An arginine projects from a helix of the target, a CBS domain-containing protein from Actinomycetota, into a cluster of acidic side chains on a 90-residue minibinder. The site around it is mostly helical and mixes further arginines with exposed nonpolar side chains. Binding was never measured here: every structure and outcome comes from computational prediction.

The target sequence, which may be one domain of the protein, is: MPLVSDVMTRSLLTISAEAKLGEAAQRMEERGVGAVVVLEGERVAAILTERDVLKAVAAGQDGSALITDWMTRHPDTIEPTDTTDHAAALMIHGGFRHLPVVEEGRVVGILSIRDLMRVALEDRAPRGV

The starting binder is: SRMMEYLLDRLEVLVDRVYEIFPAYTMSEMQRILKLLVRFAQRGYRILEENARNEEDVQRLLNEFSRAAEDFLPDLRRLKKEFKEERERQ

That arginine is target R114, and its partners are E5, D9 and E12 on the binder's first helix. The binder's second helix runs across target A88, A89, I92 and H93 and on toward A120 and R124. Each variant makes a replacement in the working design, the best design so far, and is compared with it.

## Variant 1: L34→W

Binder L34, on the second helix, rests against target A88 and I92. With tryptophan in its place, the variant scores far above the start and becomes the working design.

The indole keeps those contacts, extends to target I113, L116 and M117, and hydrogen-bonds to D85. It probably fills a hollow between target helices that leucine leaves partly empty, while its ring NH finds a polar partner. The gain comes even though binder Y19 loses some contacts.

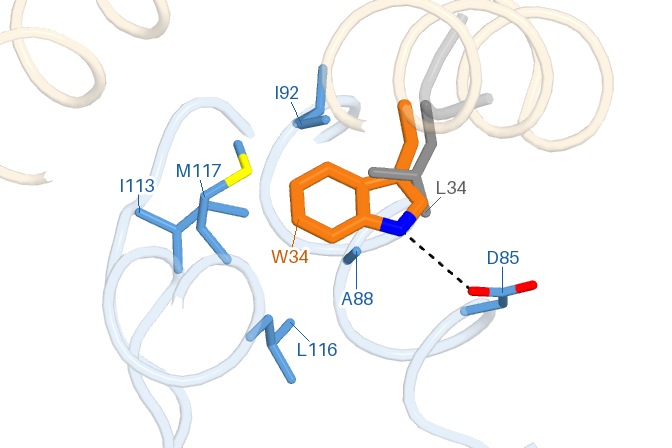
L34→W among target D85, A88, I92, I113, L116 and M117, with the old side chain gray, the new one orange and target residues blue. Here and below, any dashes link polar atoms that lie close in one sampled model; a bond that most other predictions lack is treated as absent in the text.

## Variant 2: M30→A

One turn earlier, binder M30 lies against target A89, I92 and H93. Shortening it to alanine gives a variant that ranks better, and A30 is carried forward with W34.

The methyl group reaches the same target residues, while binder Y19 gains contact with I92 and hydrogen bonds to the backbone of target M91 and F96. A likely reading is that space here is tight, and a small side chain lets the neighboring parts of the binder settle against the target.

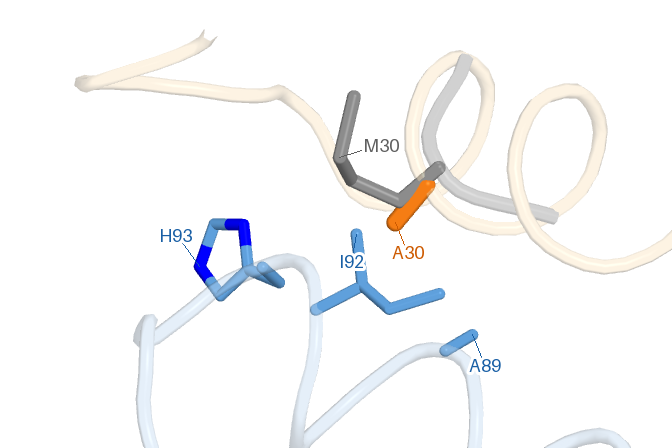
M30→A beside target A89, I92 and H93.

## Variant 3: M4→K

Near the beginning of the first helix, binder M4 touches target R118 and L121. A lysine here leaves the score about level, so methionine stays. Lysine keeps the L121 contact but not the one with R118, and its hydrocarbon stem may be an adequate substitute for methionine at this end of the interface.

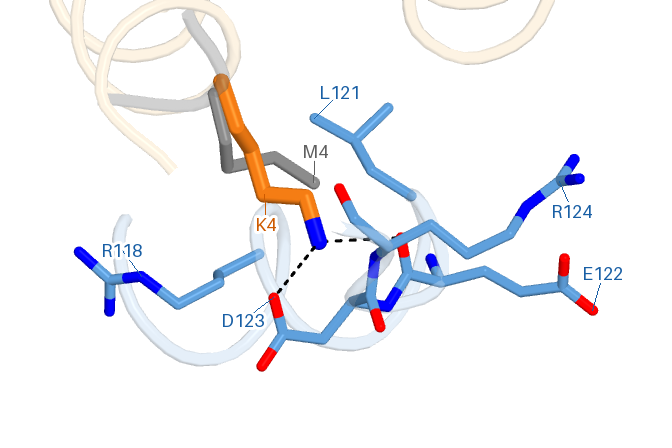
M4→K with target R118, L121, E122, D123 and R124.

## Variant 4: L8→Y

Tyrosine replaces binder L8, which sits on the first helix against target R114, M117 and R118. The variant is inferior by the score and is set aside.

The ring keeps leucine's partners and adds target L121. Elsewhere, binder Q42 loses its hydrogen bond to the backbone of target A120, and binder Y19 parts from target R97. Accommodating tyrosine may shift the binder unfavorably, so touching more of the target locally need not help the whole.

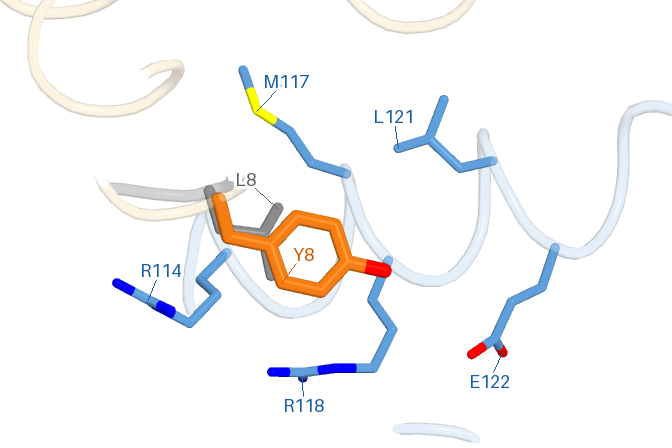
L8→Y near target R114, M117, R118, L121 and E122.

## Variant 5: L8→W

The same leucine, against target R114, M117 and R118, now becomes tryptophan. This variant ranks about even with the working design, which retains L8.

Tryptophan contacts R114 and M117, while the salt bridges from binder E5 to target R118 and from binder D9 to target R114 disappear. Since this larger ring is tolerated, bulk alone cannot account for the tyrosine result. Both rings disturb other interactions, and the contacts do not settle why only one is penalized.

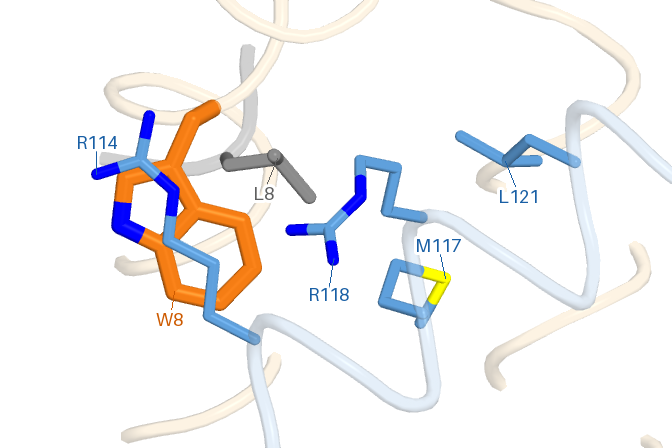
L8→W against target R114, M117, R118 and L121.

## Variant 6: E49→R

Binder E49, far along the second helix, only grazes target A125 and P126 in the working design. Reversing its charge with arginine makes no appreciable difference to the ranking, and glutamate remains. The arginine finds no lasting partner on the target, which suggests that the position lies outside the main interface.

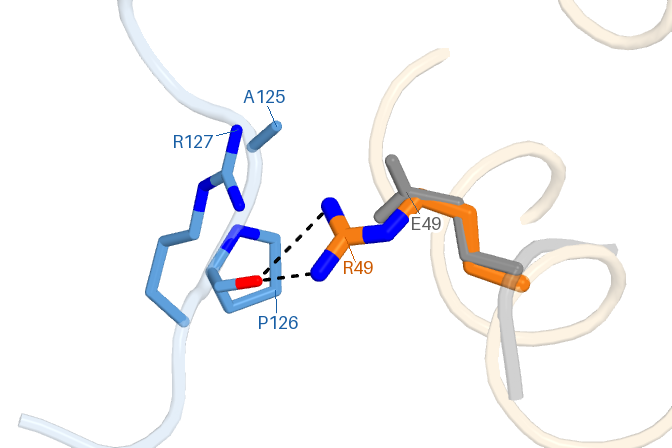
E49→R with target A125, P126 and R127.

## Variant 7: A30→Y

Binder A30, facing target A89, I92 and H93, is exchanged for tyrosine. The result scores far below the working design, so alanine is kept.

Tyrosine meets the same target residues, but binder Y19 loses its hydrogen bond to the backbone of target M91 and its contact with R97, and binder Y25 leaves target I92. The rigid ring probably wedges the surfaces apart. Limited room would also explain why alanine ranks better than methionine.

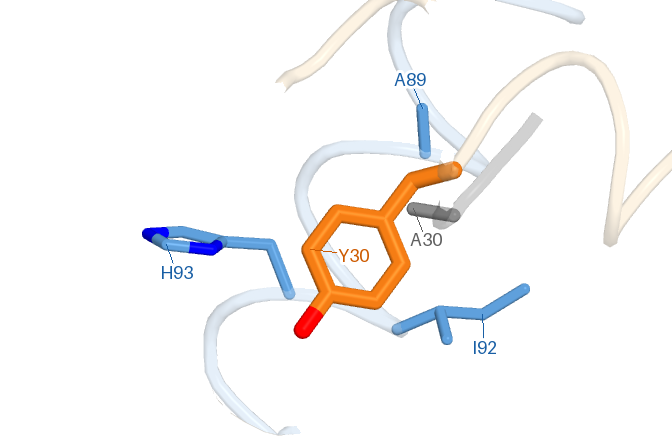
A30→Y facing target A89, I92 and H93.

## Variant 8: D16→W

On the first helix, binder D16 forms salt bridges with target R51 and R97. Tryptophan at this position scores much the same and is not adopted.

The indole lies against both arginines, and binder E12 picks up a salt bridge to R97. Aromatic rings often associate well with arginine side chains, so these new interactions may offset the loss of the aspartate's charge.

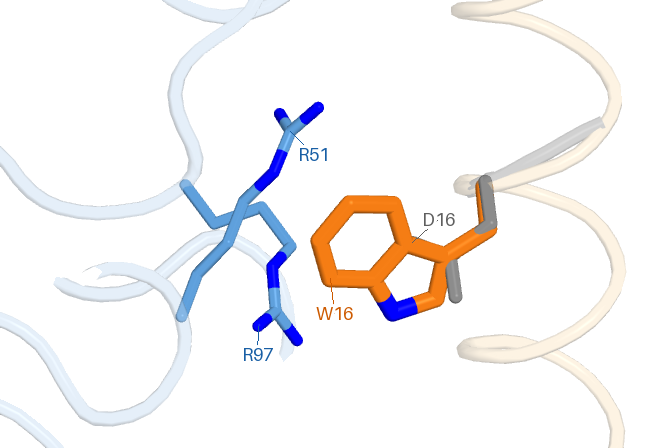
D16→W beside target R51 and R97.

## Variant 9: Y25→P

Binder Y25, in the loop between the first two helices, touches target I92 and H93 and makes a backbone hydrogen bond to H93. Proline here is superior by the score, and it joins A30 and W34 in the working design.

Proline keeps the same partners and the hydrogen bond, so the contacts do not explain the gain. One possibility is that its ring, which restricts backbone rotation, holds the loop in a shape that suits the target.

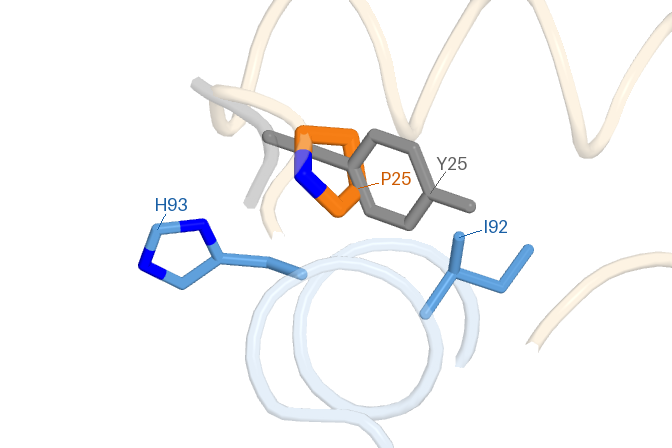
Y25→P next to target I92 and H93.

## Variant 10: R46→E

Glutamate replaces binder R46, a second-helix residue with no persistent target contact. The ranking hardly moves, and R46 stays. An acid might seem well suited to an arginine-rich site, but this one only brushes target R124, probably too loosely to matter.

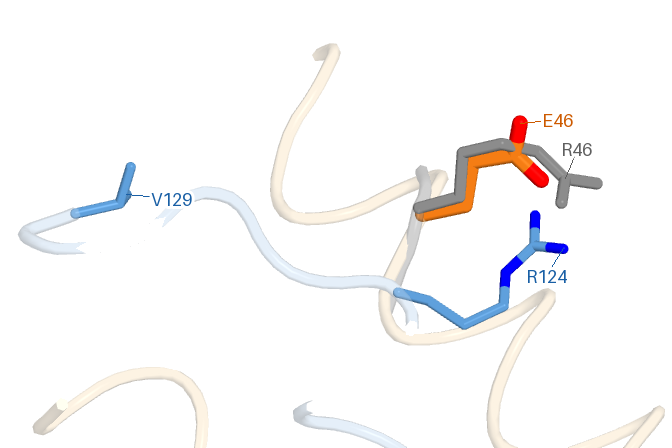
R46→E with target R124 and V129.

## Variant 11: E49→Q

Binder E49, now in glancing contact with target A125 and V129, becomes glutamine, which has a similar shape but no charge. The variant scores on a par with the working design and is not retained. Glutamine makes no stable contact with the target, consistent with a peripheral position where charge matters little.

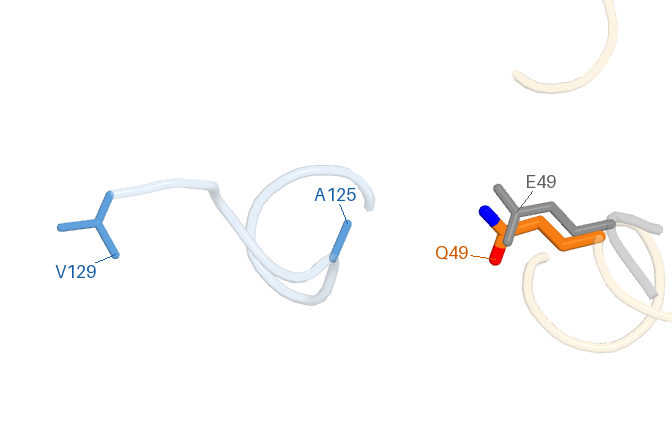
E49→Q near target A125 and V129.

## Variant 12: Y19→Q

Binder Y19, late in the first helix, lies along target I92, G95, F96 and R97 and hydrogen-bonds to the backbone of M91 and F96. Replacing it with glutamine yields a comparable score, so tyrosine remains.

Glutamine preserves the G95 contact and the bond to the F96 backbone, and adds a hydrogen bond to target R51. These polar interactions may compensate for the missing ring, which appears dispensable beside this target loop.

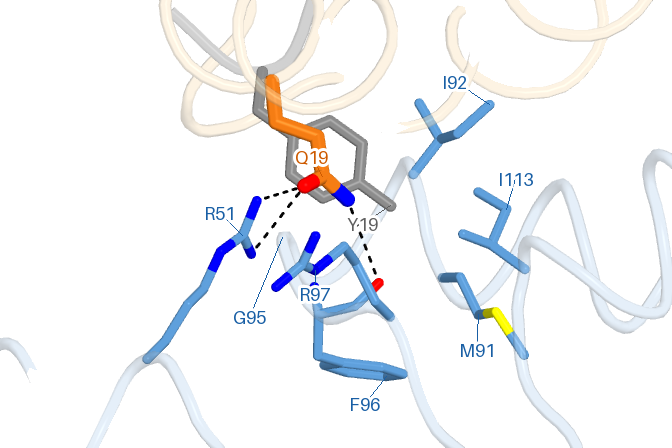
Y19→Q among target R51, M91, I92, G95, F96, R97 and I113.

## Variant 13: M27→Y

Early in the second helix, binder M27 contacts target A89, L90 and H93. With tyrosine there, the design ranks neither better nor worse, and M27 is kept.

Tyrosine trades L90 for contact and a hydrogen bond with target H86, and gains a backbone hydrogen bond to H93. Meanwhile, binder P25 no longer rests against H93. The gains and losses plausibly cancel.

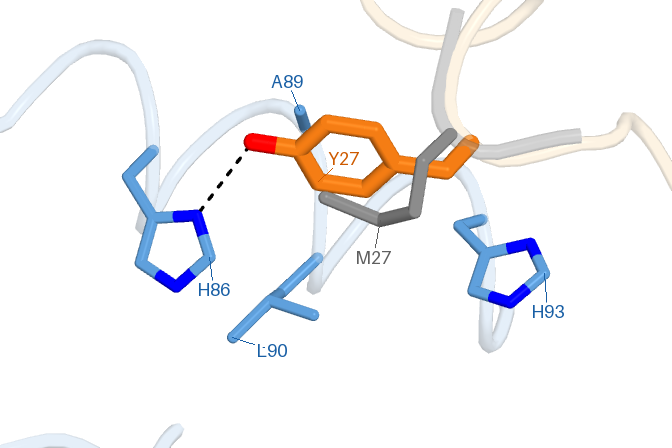
M27→Y with target H86, A89, L90 and H93.

## Variant 14: V38→I

Binder V38 meets target A120 from the middle of the second helix. Isoleucine, larger by one carbon, leaves the score essentially unchanged and is not carried forward. It reaches target M117 as well as A120, but several binder side chains already cover that methionine, so further contact may add little.

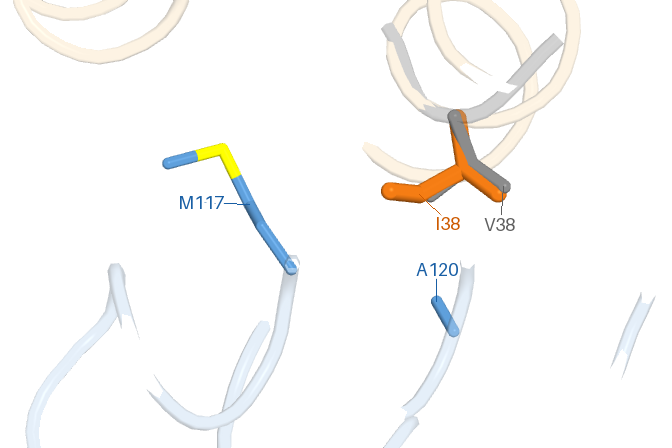
V38→I beside target M117 and A120.

## Variant 15: E49→R

Arginine again replaces binder E49, this time with P25 present and the glutamate just skimming target A125 and V129. The two designs rank alike, and E49 stays. Arginine makes only faint contact with target A125 and P126. Negative, neutral and positive side chains thus perform similarly here, presumably because none engages the target firmly.

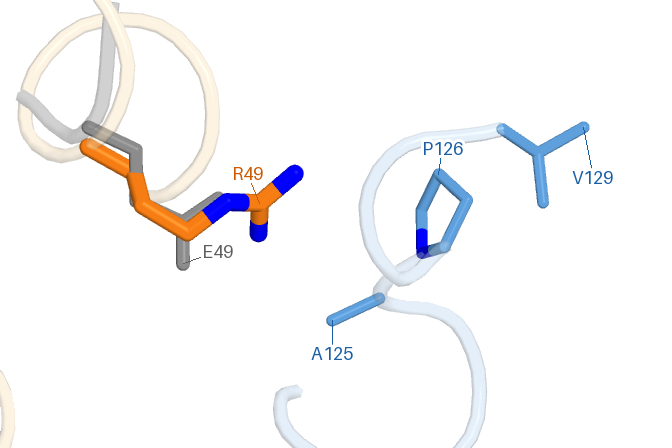
E49→R near target A125, P126 and V129.

## Variant 16: Y45→F

Binder Y45, on the second helix, leans on target L121 and A125. Removing its hydroxyl to give phenylalanine produces a near tie in score, so the working design keeps tyrosine. The ring stays on L121 and meets target R124 in place of A125, suggesting that the hydroxyl contributes little.

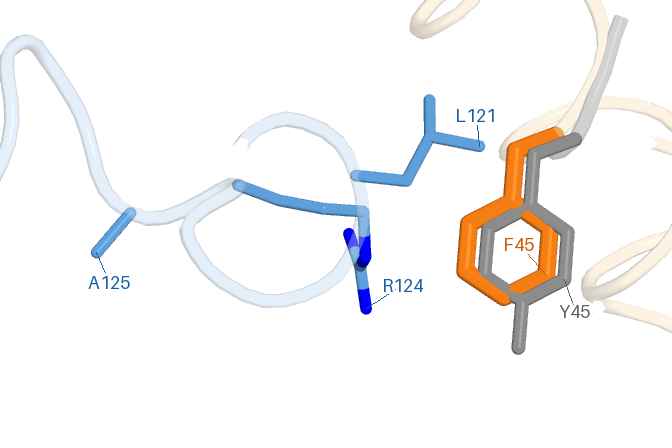
Y45→F with target L121, R124 and A125.

## Variant 17: V38→R

Binder V38, the small nonpolar neighbor of target A120, becomes a long, charged arginine. The variant scores about equal to the working design, and valine is retained.

Arginine maintains the A120 contact and forms a salt bridge with target D85. The cost of ordering a flexible side chain and stripping water from both charges may consume what the new pair offers.

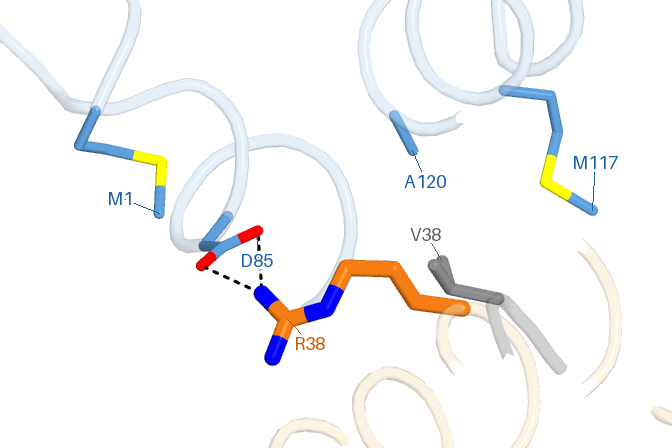
V38→R with target M1, D85, M117 and A120.

## The resulting design and what the target wants

The best design overall carries L34→W + M30→A + Y25→P. It ranks far better than the start, and its interface is predicted with confidence.

Its sequence is: SRMMEYLLDRLEVLVDRVYEIFPAPTMSEAQRIWKLLVRFAQRGYRILEENARNEEDVQRLLNEFSRAAEDFLPDLRRLKKEFKEERERQ

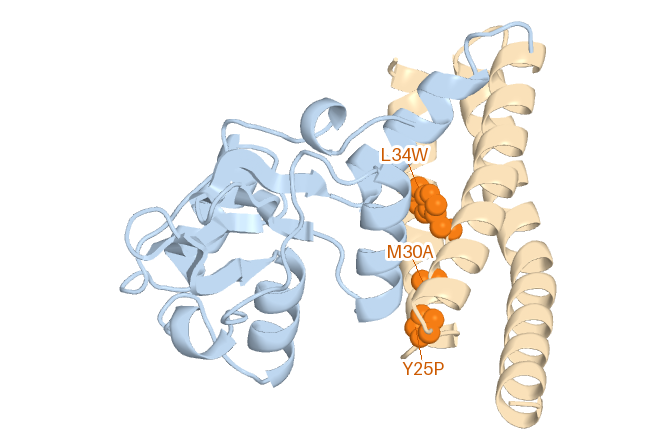
The whole final complex, with the target pale blue, the binder pale orange and the side chains that differ from the start as orange spheres.

The predictions favor a binder that matches side-chain size to the room available on either side of target I92. At binder position 34 they favor tryptophan, which spans target A88, I92, L116 and M117 and hydrogen-bonds to D85. At position 30, only a turn away, they favor alanine against target A89, I92 and H93. In the adjoining loop, proline is preferred to tyrosine at position 25.

Around this center, binder M4, L8, L11, L37, V38 and Y45 cover the nonpolar patch formed by target M117, A120 and L121. Binder Y19 and Q42 hydrogen-bond to the target backbone, a role that glutamine can also fill at 19. Binder E5, D9, E12 and D16 complement the target's arginines, although tryptophan does as well at 16, and the other acids are never replaced, so their individual worth is unknown.

The predictions argue against tyrosine at binder position 8 and, much more strongly, against a bulky ring at 30. They show no benefit from changing charge at the peripheral positions 46 and 49, or from the extra polar bonds available at 27 and 38. For this target, modelled fit around I92 appears to count for more than simply adding contacts.